Biochemist: The target is a type II toxin-antitoxin system VapC family toxin from Ferrovibrio sp.

Target sequence: MIVLDTDLSATLMQPDLDTPVWRWLLLQTESELHTTCITVAEMLHGALLLPAGARRERMLAALAGCFGEGFGGRVLPFDAAAAVEYADIIVWRRHIEWPIRSRDAQIAAIARVHGATLATRYAADYGECGIRVINPWELM

Starting nanobody, numbered sequentially: EVQLVESGGGLVQTGDSLRLSCAASGSTRIIFIDAWFRQAPGKQRELVARVNAAGDADYADFAKVRFTISRDTAKQTVYLQMSSLRPEDTAVYYCAVYVFMRLYWGQGTQVTVSS

Structural biologist: All structures and binding effects here are computed predictions, not experimental measurements.

Biochemist: What do F32W in CDR1 and L103M in CDR3 do together?

Structural biologist: The pair is expected to reduce affinity. Phe32 rests against the target's Met13, Ala62 and Cys66; tryptophan trades Ala62 for Leu12. Met103 keeps leucine's contact with target Trp22 and adds Leu17. Neither mutation is clearly responsible, and both are dropped.

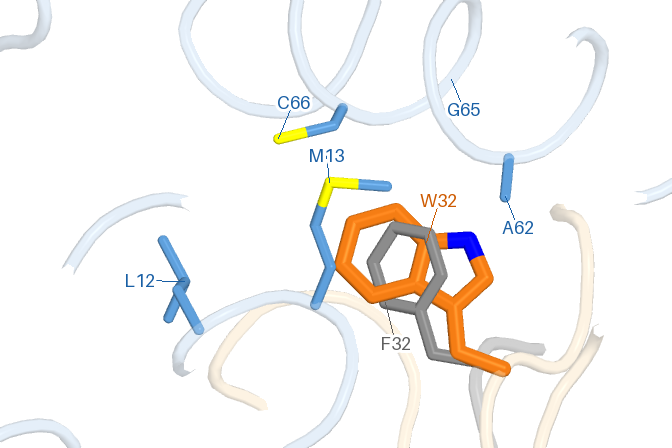
F32W beside target Leu12, Met13, Ala62, Gly65 and Cys66, with the old side chain gray, the new one orange and target residues blue. The close-ups each come from a single predicted structure, whose polar contacts are dashed; a bond that most other predictions lack is treated as absent in the text.

Biochemist: And R50K, in CDR2?

Structural biologist: It is predicted to be neutral. Arg50 hydrogen-bonds to the target's Pro15 backbone and forms a salt bridge with Asp16, whereas lysine only grazes that loop. Those bonds seem dispensable, at least while the positive charge remains. The baseline keeps arginine.

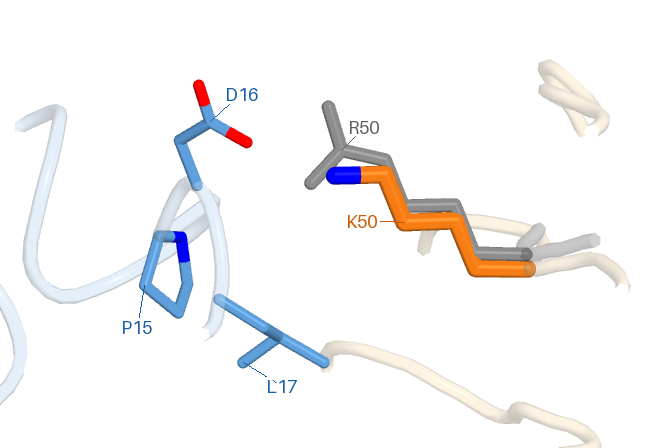
R50K with target Pro15, Asp16 and Leu17.

Biochemist: What about G55L, also in CDR2?

Structural biologist: The modelled interface improves. Glycine hardly reaches the target's Arg58, but leucine lies against it, probably exploiting the nonpolar stretch of the arginine side chain. Elsewhere, the binder's Ile30 gains target Gly65 and its Leu103 loses Trp22. This becomes the baseline.

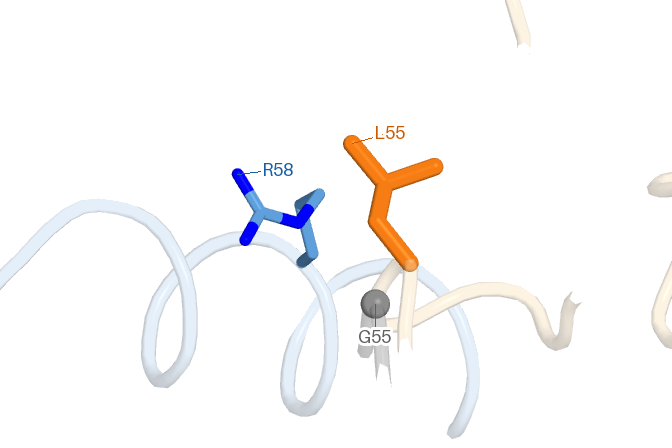
G55L with target Arg58.

Biochemist: How does neighbouring D56W fare?

Structural biologist: It is predicted to be strongly deleterious. Asp56 forms a salt bridge with the target's Arg55, and with tryptophan the nanobody cannot be placed reliably. Lost charge pairing, added bulk or both may be responsible. Aspartate stays.

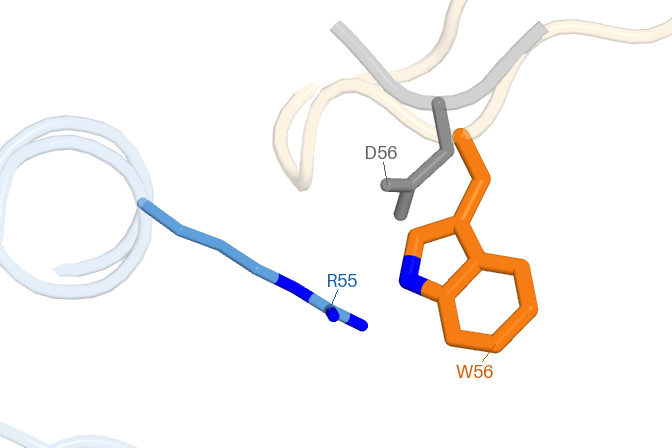
D56W with target Arg55.

Biochemist: What happens with A53F in the same loop?

Structural biologist: This variant is expected to enhance affinity. Alanine only brushes the target's Arg58 and Ala62, while phenylalanine meets Met13, Gln14, Met59 and Ala62, apparently filling a largely hydrophobic space. The backbone hydrogen bond from the binder's Ala54 also shifts from target Arg58 to Arg55. Phe53 is carried forward.

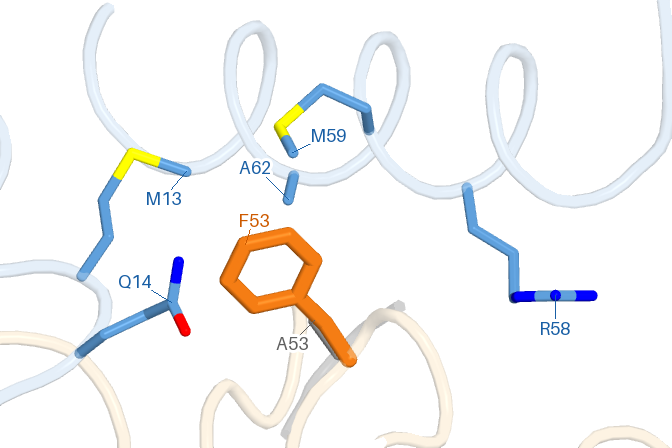
A53F among target Met13, Gln14, Arg58, Met59 and Ala62.

Biochemist: And I30L in CDR1 combined with L55N?

Structural biologist: The modelled interface deteriorates. Residue 30 moves from the target's Ala61 and Ala62 to Gly65 and Glu69, and the polar Asn55 scarcely contacts target Arg58. Losing leucine's packing there is a plausible cause, though the mutations cannot be separated. Neither is kept.

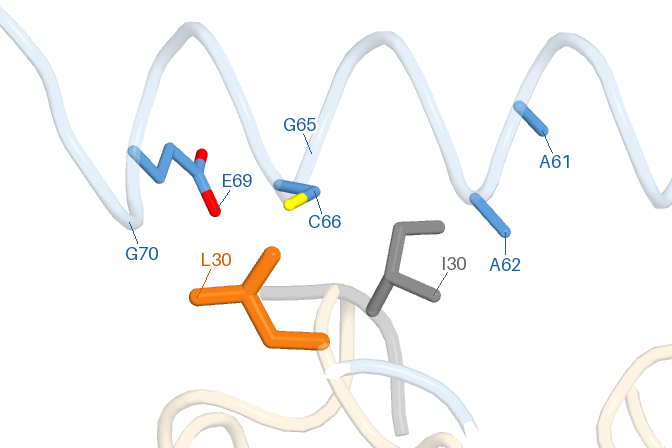
I30L with target Ala61, Ala62, Gly65, Cys66, Glu69 and Gly70.

Biochemist: What about A54V with D56H?

Structural biologist: Together they are expected to reduce affinity sharply. Valine packs against the target's Arg55 and Met59, where alanine offers a backbone hydrogen bond to Arg55. Histidine gives up the salt bridge and finds no stable partner. Gains elsewhere, including a bridge from binder Arg102 to target Glu30, do not compensate. Given D56W, I suspect the missing aspartate. The baseline stands.

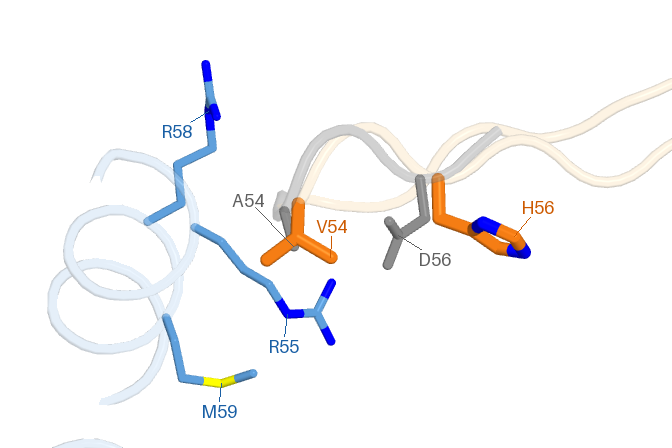
A54V and D56H with target Arg55, Arg58 and Met59.

Biochemist: And R29Q in CDR1 alongside D56F?

Structural biologist: That combination is predicted to be highly deleterious. Gln29 still touches the target's Glu69 but lacks arginine's hydrogen bond to its backbone. Phe56 leans on target Arg55 without pairing with its charge, and the binder's Ala54 loses its hydrogen bond there. Packing seems a poor substitute for the salt bridge, although R29Q may contribute. Both are discarded.

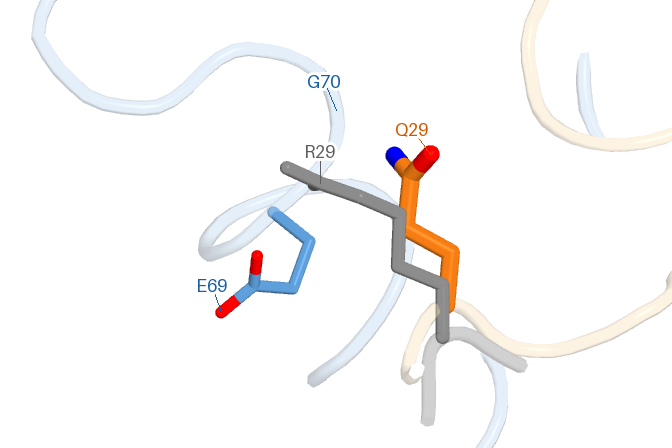
R29Q with target Glu69 and Gly70.

Biochemist: What does M101N do in CDR3?

Structural biologist: It is predicted to be beneficial. Methionine packs against the target's Glu30 and Leu33. Asparagine keeps Leu33 and hydrogen-bonds to the backbone of Leu25 and Gln28, so its amide probably satisfies polar groups that methionine cannot. Other contacts rearrange, with binder Tyr98 reaching target Leu26 and Leu103 regaining Trp22, while Phe100 loses Cys66. Asn101 joins the baseline.

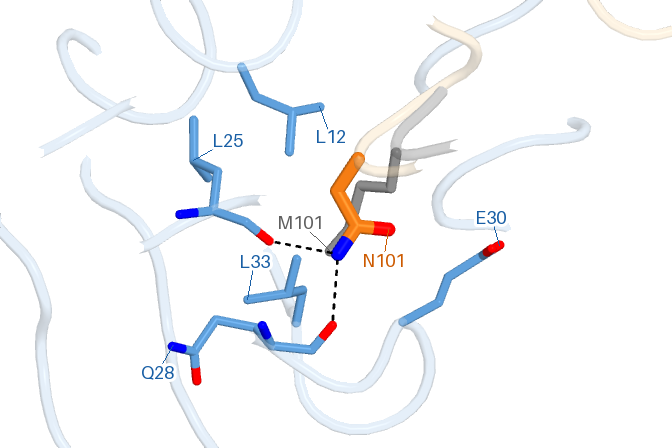
M101N with target Leu12, Leu25, Gln28, Glu30 and Leu33.

Biochemist: How about R50L with F53D?

Structural biologist: The modelled interface deteriorates severely, and no dependable binding arrangement emerges. Leucine cannot make Arg50's polar bonds to the target's Pro15 and Asp16, and aspartate brings a charge to the site by Met13 and Met59 that suits phenylalanine. Either could be costly, and neither is retained.

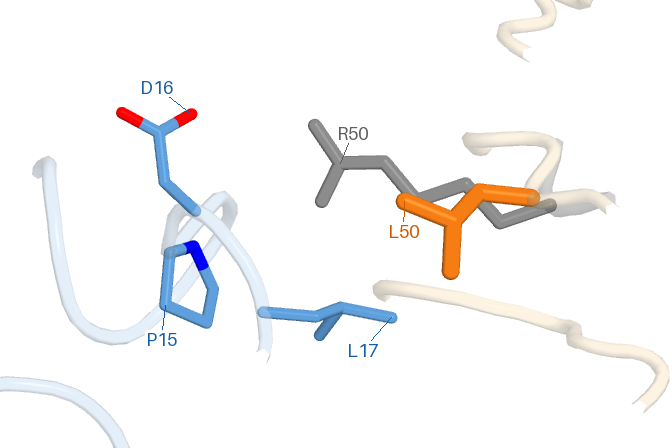
R50L with target Pro15, Asp16 and Leu17, the variant overlaid on the baseline's pose.

Biochemist: And D56W together with Y98L in CDR3?

Structural biologist: A large reduction in affinity is expected, again with the nanobody's placement uncertain. The salt bridge to target Arg55 is removed, as is a tyrosine that hydrogen-bonds to the target's Leu12 backbone and contacts Leu12, Pro15, Trp22 and Leu26. D56W alone has a similar effect, so this says little about Tyr98. The baseline is unchanged.

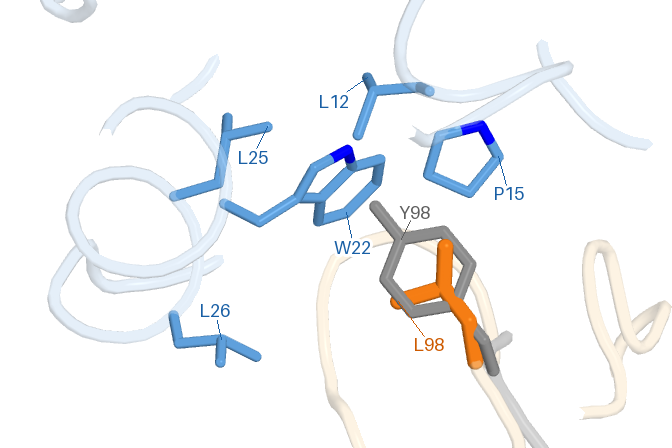
Y98L with target Leu12, Pro15, Trp22, Leu25 and Leu26.

Biochemist: What comes of I33M in CDR1 plus A54L?

Structural biologist: The pair is expected to enhance affinity. Residue 33 switches from the target's Pro15 to Leu17. In place of alanine's backbone hydrogen bond, Leu54 packs against target Arg55, Arg58 and Met59. The wider nonpolar contact may outweigh losses such as binder Asn52's hydrogen bond to target Gln14, but neither mutation can claim the credit alone. Both enter the baseline.

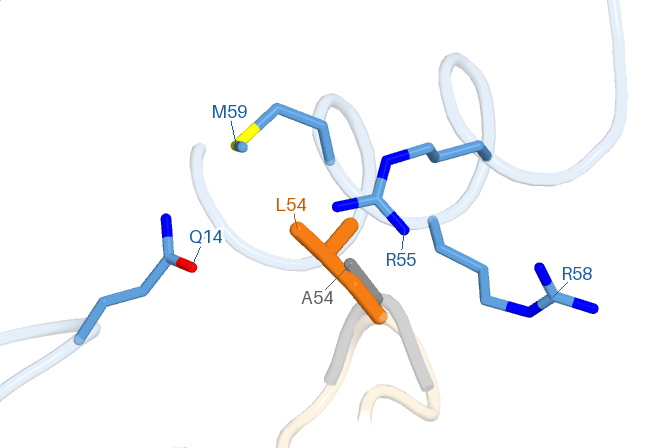
A54L with target Gln14, Arg55, Arg58 and Met59.

Biochemist: What about F32G?

Structural biologist: It is predicted to be strongly deleterious. Phe32 now covers the target's Leu12, Met13 and Cys66, and glycine makes only glancing contacts. The binder's Met33, Leu47 and Arg50 also lose target Leu17. An unfilled hydrophobic patch and a looser loop are likely explanations. Phenylalanine remains.

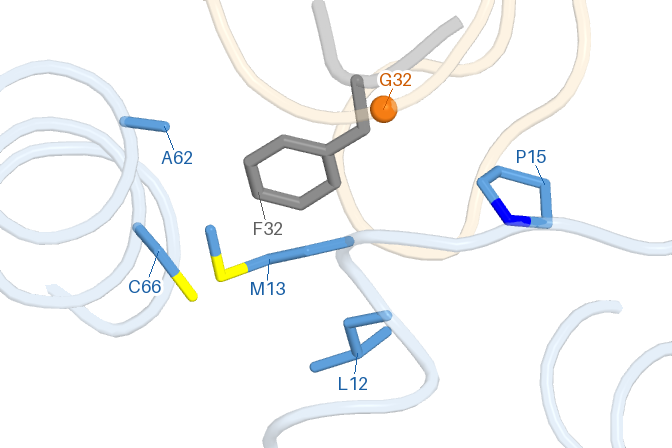
F32G with target Leu12, Met13, Pro15, Ala62 and Cys66.

Biochemist: And L55Y?

Structural biologist: Predicted affinity is essentially unchanged. Tyrosine rests on the target's Arg58 just as leucine does, suggesting that either offers enough surface. The baseline keeps leucine.

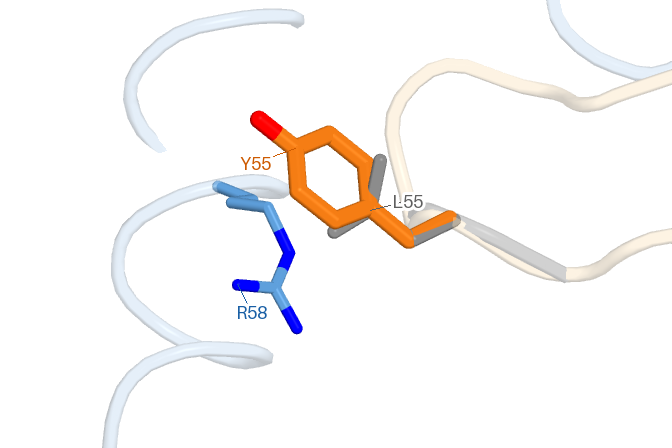
L55Y with target Arg58.

Biochemist: How does F32L compare with the baseline?

Structural biologist: It is predicted to be neutral. Leucine keeps the target's Met13 and Cys66 but not Leu12, while binder Ile30 picks up Ala62. The site seems to need hydrophobic bulk, though not necessarily a ring. Phe32 is retained.

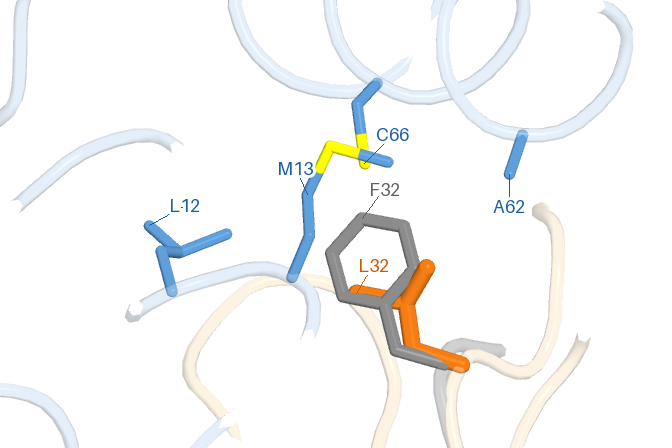
F32L with target Leu12, Met13, Ala62 and Cys66.

Biochemist: Which design is best overall?

Structural biologist: The one carrying I33M, A53F, A54L, G55L and M101N. Its interface is confidently modelled, and it is predicted to bind far better than the start.

Final sequence: EVQLVESGGGLVQTGDSLRLSCAASGSTRIIFMDAWFRQAPGKQRELVARVNFLLDADYADFAKVRFTISRDTAKQTVYLQMSSLRPEDTAVYYCAVYVFNRLYWGQGTQVTVSS

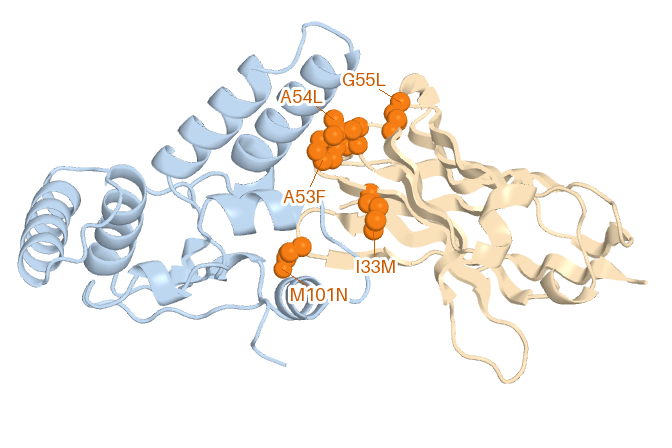
The whole final complex, with the target pale blue, the binder pale orange and side chains that differ from the start as orange spheres.

Biochemist: So what does this target want from a binder?

Structural biologist: The predictions favor hydrophobic coverage with a few well-placed polar groups. On the binder, that means phenylalanine or leucine at 32 over target Met13 and Cys66, phenylalanine at 53 by Met13 and Met59, and leucine or tyrosine at 55 against Arg58. Met33 and Leu54 are favored as a pair. The preferred polar residues are Asp56, opposite target Arg55, and Asn101, bonding to the backbone of target Leu25 and Gln28. Position 50 accepts arginine or lysine. Binder Tyr98 and Phe100 also make broad contacts, but neither is varied alone.

The predictions argue against glycine at 32 and against replacing Asp56 with an aromatic residue. With less certainty, since they appear only in pairs, they also disfavor a charge at 53, asparagine at 55 and leucine at 50.